The standout feature of this site is a lysine at the end of a helix, only a few positions after two neighboring acids. A binder arriving here meets both signs of charge close together, with greasy and aromatic surface around them. The target is the DUF7344 domain-containing protein from Halomicroarcula, and the binder is a nanobody. The structures and the changes in binding described here are a computational model's predictions, not observations, and whether any of these designs really binds is unknown.

Target sequence: MAAQRSEPGPDELPERVVSDFLSADTCRVALSILDERGEPMVVEDLATAVVAARDDVAASDVTDGDRAAVCEELYDEHIPKLTATGVLSYDSMLGTVTLLRRGLVGRGRA

Starting nanobody: QVQLQESGGGLVQAGGSLRLSCAASGITLSRSVLAWYRQTPGKQRERIAIIFNDGGTDYVDSVKGRFTISRDDAKNTMYLQMNSLIPEDTAVYYCNLAGFRGPRPLDFWGRGTQVTVSS

Predicted structure:
């Protein structure tokens, strides 16, 4: 576990910051999946679900290559900013992400 | 060996400007989230500016419009341009790097640099 911070992120995110998160398809789809599931997900399983939704295929049909590419994108591009803003938490022992702020996907429609 | 080193702090009169730098060694800044924090005695460390790995930024209200965070990944350095300084900006300023190497979370801090704004 990383050292616990005593300083929380902002409780409310500006609409512009939320819109920036939702402008990346991988990020938007990942947040929608987490919001629908309502429970922690292993990042590799989240990556599979993202590919499945993107390509409109069953999770069992997702290739190892496509899952790995999305998993890398999640770790490299999205999870850092999502954890830094308090949208997600990451558990390094389990390799899971937990959505801490629900309903973000709907905020980007305006 | 990852190290973050702040520089550019010092004494400045109210209304003045300073530019803080945070140079990283042992890690590249690309793909990382970078932030500036400040701390006054007896208070918790406050994040005042953040720049995301995609270049987006956010600020606390007390510095918005006066401070600008930026990154130069080619020089492996982050900056905080501080304009229109007021005595309330007096603090120790810390740089922070957060991110991931694969599933391993990263969280590194500099030693801090003092900024003192005299009236």
């Amino acid at each position: 576990m990383a050292a616990q911070r005593s300083e929380p992120g902002p409780d409310e995110l500006p609409e512009r910051v939320v819109s920036d998160f939702l402008s990346a398809d991988t990020c938007r789809v990942a947040l929608s999946i987490l919001d629908e599931r309502g429970e922690p997900m292993v990042v590799e399983d989240l990556a599979t679900a993202v590919v499945a939704a993107r390509d409109d295929v069953a999770a069992s049909d997702v290739t190892d290559g496509d899952r790995a590419a999305v998993c890398e994108e999640l770790y490299d591009e999205h999870i850092p900013k999502l954890t830094a803003t308090g949208v997600l938490s990451y558990d390094s022992m389990l390799g899971t992400v937990t959505l801490l702020r629900r309903g973000l996907v709907g905020r980007g429609r305006a | 060996q990852v190290q973050l080193q702040e520089s550019g702090g010092g004494l400045v009169q109210a209304g003045g400007s300073l530019r803080l730098s945070c140079a990283a060694s042992g890690i590249t800044l690309s793909r990382s989230v970078l932030a500036w924090y400040r701390q006054t005695p007896g208070k918790q460390r406050e994040r005042i500016a953040i720049i995301f790995n995609d270049g987006g930024t956010d600020y606390v209200d007390s510095v918005k419009g006066r401070f600008t965070i930026s990154r130069d990944d080619a020089k492996n350095t982050m900056y905080l341009q501080m304009n229109s300084l007021i005595p309330e900006d007096t603090a120790v300023y810390y740089c922070n790097l957060a991110g991931f190497r694969g599933p391993r979370p990263l969280d590194f801090w500099g030693r801090g640099t003092q900024v003192t704004v005299s009236s």

Residues are numbered sequentially along each chain. The lysine is K81 and the acids are D76 and E77. In the starting model, three binder loops shared the work. In CDR1, R31 formed a salt bridge with target D76, while V33 lay against P80 and K81. In CDR2, F52 covered K81 and T85, N53 hydrogen-bonded to the backbone of E77, and D54 paired its negative charge with K81. In CDR3, F100 sat among Y75, I79, P80 and Y90, with P103 beside it against Y75.

## Round 1: F52L

The first mutation, F52L, swapped an aromatic side chain in CDR2 for a smaller, branched one. Its predicted effect was positive, and it became the current lead. F52 had rested on target K81 and T85; L52 kept both and added F21. A plausible reason is that leucine's compact, greasy shape suits this patch better than a flat ring.

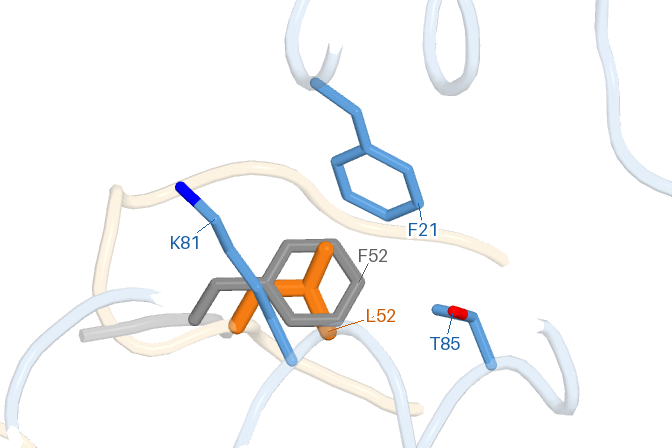
F52L in close-up, with the old side chain in gray, the new one in orange and target residues F21, K81 and T85 in blue. Throughout, dashed lines are the polar contacts of just the one model drawn; the discussion ignores those that don't recur across predictions.

## Round 2: D54R

D54R reversed the charge at a CDR2 position. Computed binding went up, so the arginine was carried forward. The salt bridge between D54 and target K81 disappeared, and R54 formed one with E77 instead. It also lay against D20 and A24, with its backbone hydrogen-bonded to D20. The whole binding pose moved, bringing L52 onto D20 and N53 into hydrogen bonds with E77 and K81. R54 did end up near the like-charged K81, but the acids nearby probably outweighed that.

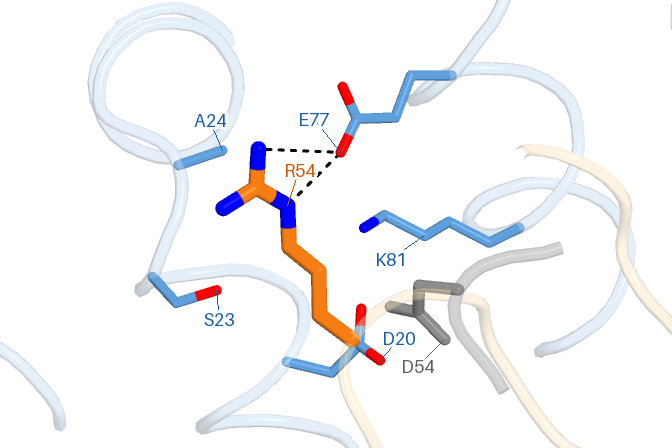
D54R in close-up, with target residues D20, S23, A24, E77 and K81.

## Round 3: L52W and F100I

This round paired L52W in CDR2 with F100I in CDR3. Together they were predicted to diminish binding severely, and the current lead stayed in place. L52 had been nestled against target D20, F21, K81 and T85, and F100 against Y75, I79, P80 and Y90. The model could not settle on a reliable pose for the double mutant, so its new contacts can't be read. Tryptophan may be too large for the leucine's place, but the pair leaves the blame unassigned.

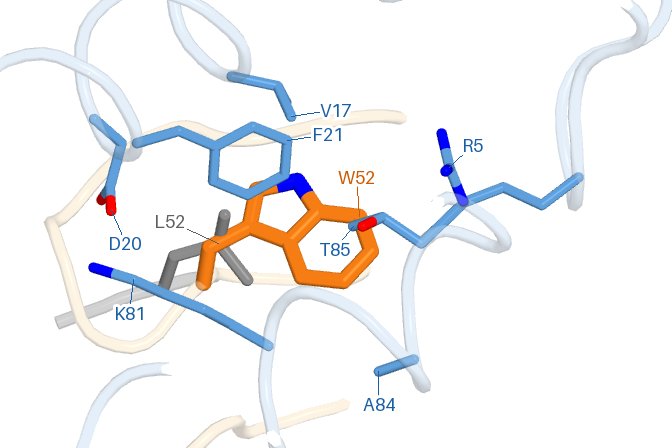
L52W in close-up, laid onto the earlier design's pose, with target residues R5, V17, D20, F21, K81, A84 and T85.

## Round 4: R31N and T57I

Here R31N in CDR1 was combined with T57I in CDR2. The pair was computed to be favorable, and both mutations joined the current lead. R31 had formed salt bridges with target D76 and E77; N31 gave those up for a hydrogen bond to D76 and contact with E77. T57 had only grazed P14, R16 and V17, whereas I57 settled against R16. The added greasy surface at 57 may have helped, but nothing here separates its effect from that of N31.

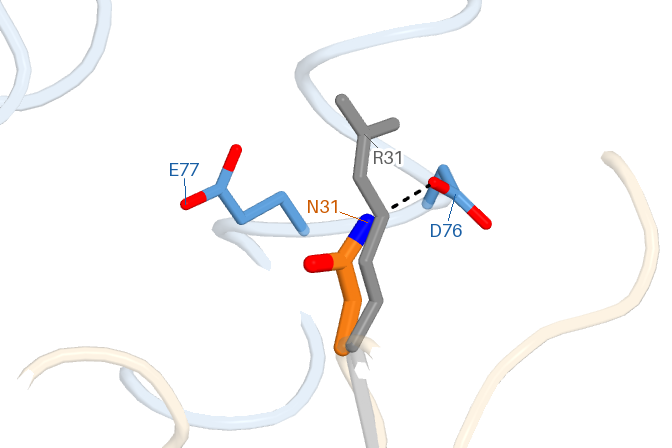
R31N in close-up, with target residues D76 and E77.

## Round 5: L52F

L52F put the original phenylalanine back into CDR2, now in the company of R54, N31 and I57. Predicted affinity was much lower, and L52 was retained. The leucine's contacts with target D20, F21, K81 and T85 had no dependable replacement, because the model gave no trustworthy pose. As in the first round, an aromatic ring seems too bulky here.

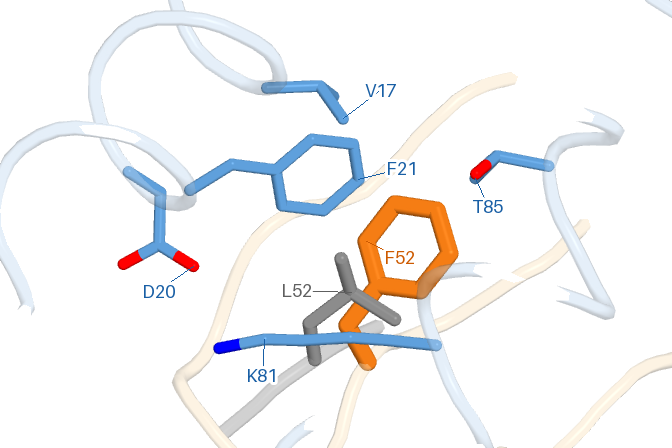
L52F in close-up, with target residues V17, D20, F21, K81 and T85.

## Round 6: G56K

G56K gave a bare CDR2 position a long, charged side chain. The predicted effect was strongly negative, and the mutation was dropped. G56 had offered target D20 a hydrogen bond from its backbone. With lysine, the pose could no longer be modelled reliably. Glycine has no side chain to accommodate, so the added bulk is a likely culprit.

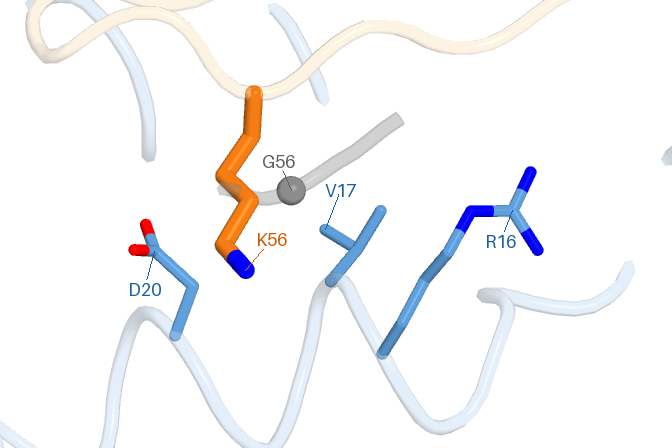
G56K in close-up, with target residues R16, V17 and D20.

## Round 7: V33I and P103G

V33I in CDR1 was tested alongside P103G in CDR3. Computed binding went down sharply, leaving the current lead unchanged. I33 still met target P80 and K81 but lost A84. G103 kept no steady contact, where P103 had touched Y75 and hydrogen-bonded through its backbone to Y90. N31 also let go of D76 and E77, and F100 of Y90. Losing proline's nonpolar surface may have contributed, though the two mutations can't be judged separately.

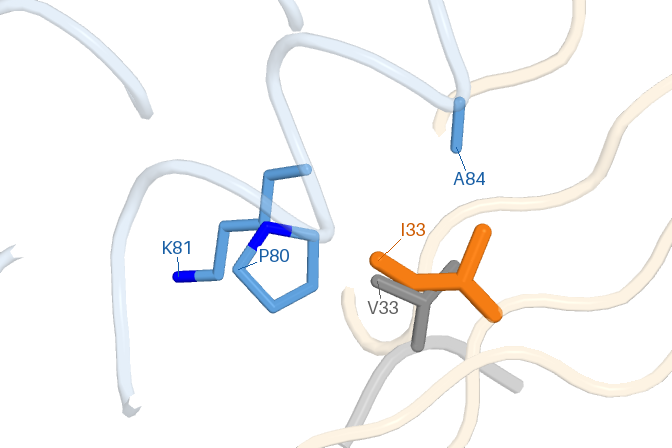
V33I in close-up, with target residues P80, K81 and A84.

## Round 8: L52A

L52A trimmed the CDR2 leucine to a single methyl group. This was computed to be highly unfavorable, and L52 stayed. The leucine had touched D20, F21, K81 and T85 on the target; the alanine version gave no pose worth interpreting. Alanine is probably too small to cover that patch.

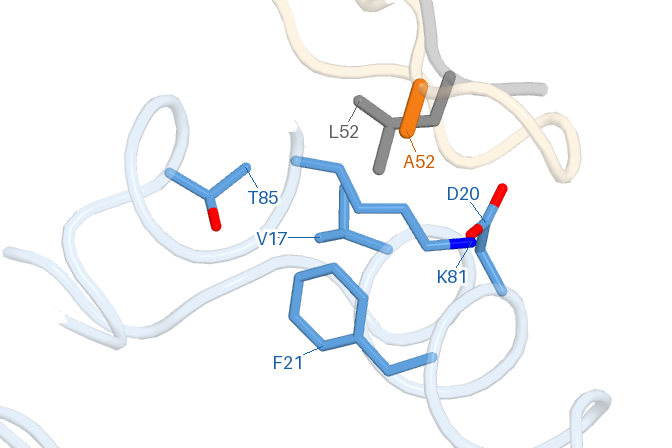
L52A in close-up, laid onto the earlier design's pose, with target residues V17, D20, F21, K81 and T85.

## Round 9: G99F

G99F introduced a large aromatic ring into CDR3. Predicted affinity was essentially unchanged, and the mutation was not kept. G99 had made only glancing contact with target P80, and so did F99. The ring apparently found little extra surface to cover.

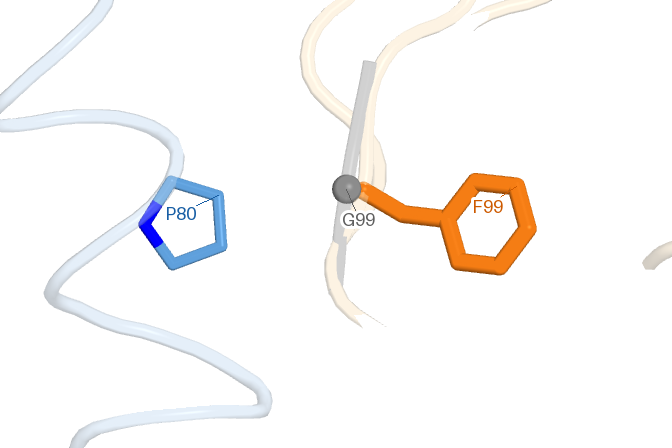
G99F in close-up, with target residue P80.

## Round 10: R54D

R54D restored the starting aspartate in CDR2. It was predicted to diminish binding greatly, so R54 remained. D54 recovered its salt bridge with target K81, but the arginine's salt bridge with E77 and its contacts with D20 and A24 were gone. The pose moved again, and N31 lost both D76 and E77. One good charge pair with K81 seemingly could not make up for the rest.

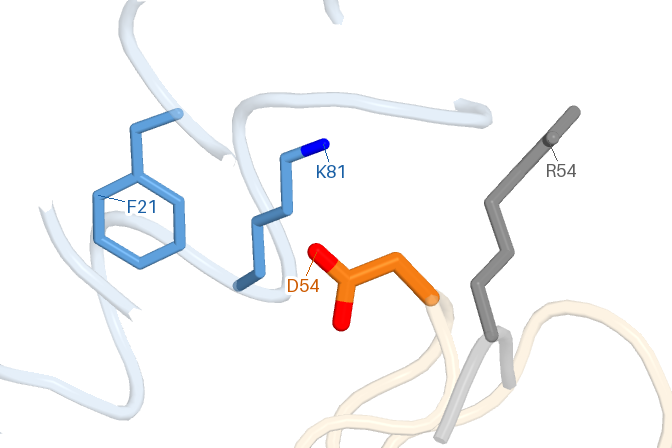
R54D in close-up, with the old binder laid onto the new pose and target residues F21 and K81.

## Round 11: A98I

A98I enlarged a small nonpolar side chain in CDR3. Its predicted effect was neutral, and A98 was kept. Both residues brushed P80 on the target; I98 also grazed A84, while V33 lost its own contact there. That trade may explain why the extra bulk brought no benefit.

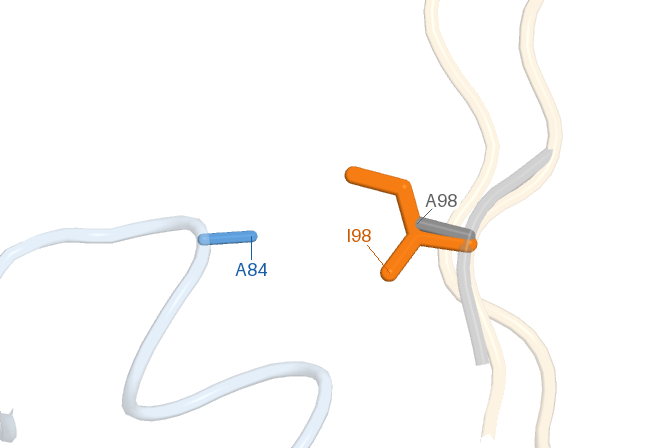
A98I in close-up, with target residue A84.

## Round 12: F100M

F100M replaced the central CDR3 aromatic with a flexible, nonpolar chain. Computed binding held level, and F100 stayed. M100 touched the same four target residues: Y75, I79, P80 and Y90. The spot seems to need greasy reach more than a ring.

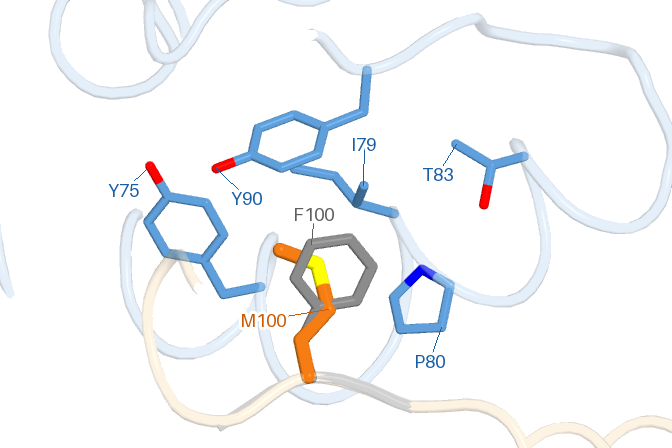
F100M in close-up, with target residues Y75, I79, P80, T83 and Y90.

## Round 13: G102L

G102L added a greasy side chain to CDR3. Predicted affinity was lower, and G102 was retained. L102 did gain contact with target Y75, which the glycine had only skimmed. But P103 lost its hold on that same tyrosine, and V33 came away from A84. The leucine probably crowded its neighbor rather than adding new coverage.

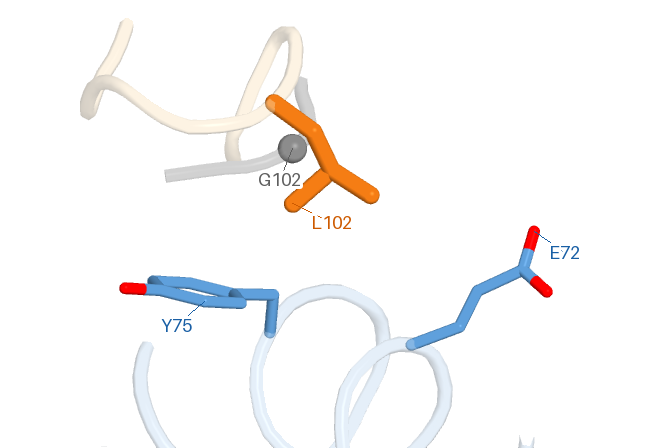
G102L in close-up, with target residues E72 and Y75.

## Round 14: R54Y

R54Y exchanged the CDR2 arginine for an uncharged aromatic. The predicted effect was strongly negative, so the arginine stayed. Y54 only skimmed target D20, E77 and K81, and the salt bridge with E77 was lost. The pose moved, costing L52 its contact with D20 and N31 its contact with E77. Tyrosine's lack of positive charge is a likely part of the problem.

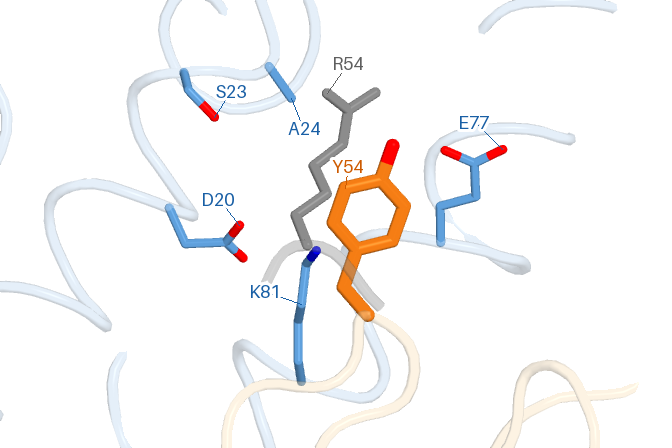
R54Y in close-up, with target residues D20, S23, A24, E77 and K81.

## Round 15: L52T and P103L

This round joined L52T in CDR2 with P103L in CDR3. Together they were computed to be very unfavorable, and neither was adopted. The contacts at stake were those of L52 with target D20, F21, K81 and T85, and of P103 with Y75 and Y90. No reliable pose emerged to show what replaced them. Threonine is smaller and more polar than leucine, which may have hurt, but the pair hides each share.

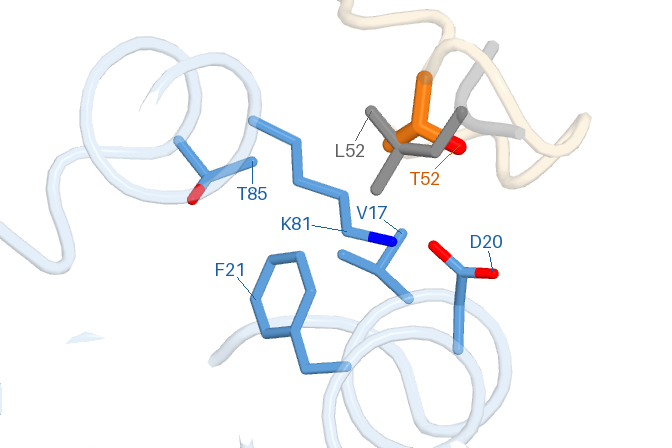
L52T in close-up, with target residues V17, D20, F21, K81 and T85.

## Round 16: N53P

N53P placed a rigid, nonpolar residue in CDR2. Predicted affinity fell steeply, and N53 was kept. N53 had hydrogen-bonded to both E77 and K81 on the target; P53 merely rested against K81. The pose moved, and N31 lost its contacts with D76 and E77. Proline's side chain cannot hydrogen-bond, which probably accounts for part of the loss.

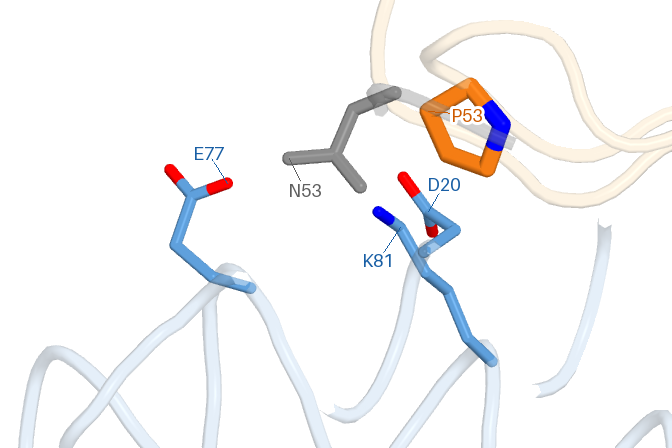
N53P in close-up, with target residues D20, E77 and K81.

## What this target wants from a binder

The overall best was the design that emerged from round 4, carrying F52L, D54R, R31N and T57I. Its predicted affinity was far higher than that of the starting nanobody.

Final nanobody: QVQLQESGGGLVQAGGSLRLSCAASGITLSNSVLAWYRQTPGKQRERIAIILNRGGIDYVDSVKGRFTISRDDAKNTMYLQMNSLIPEDTAVYYCNLAGFRGPRPLDFWGRGTQVTVSS

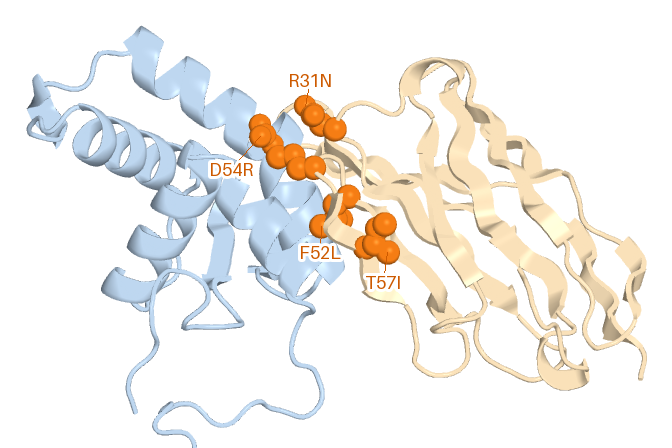
The whole final complex, with the target in pale blue, the binder in pale orange and the side chains that differ from the start as orange spheres.

The predictions place the most sensitive part of the interface in CDR2. Position 52 favors leucine, which covers D20, F21, K81 and T85. Phenylalanine and alanine each did much worse alone, and tryptophan and threonine failed in pairs, so mid-sized and greasy is the safest reading.

Position 54 favors a positive charge facing E77 and D20. Aspartate is the tempting choice beside K81, yet it fared worse in both directions of the swap, and tyrosine fared badly too. Position 53 favors a polar side chain that can hydrogen-bond with E77 and K81, and position 56 favors glycine over lysine. Asparagine at 31 and isoleucine at 57 are favored as a pair, with their separate value unknown.

In CDR3, position 100 favors a large nonpolar side chain among Y75, I79, P80 and Y90, with phenylalanine and methionine about equal. P103 is best left alone, though its replacements were only tested alongside other mutations. Extra bulk at 98 or 99 brought no predicted gain, and at 102 it came at a cost. The broader lesson is to judge a mutation by what its neighbors lose as well as by the contact it adds.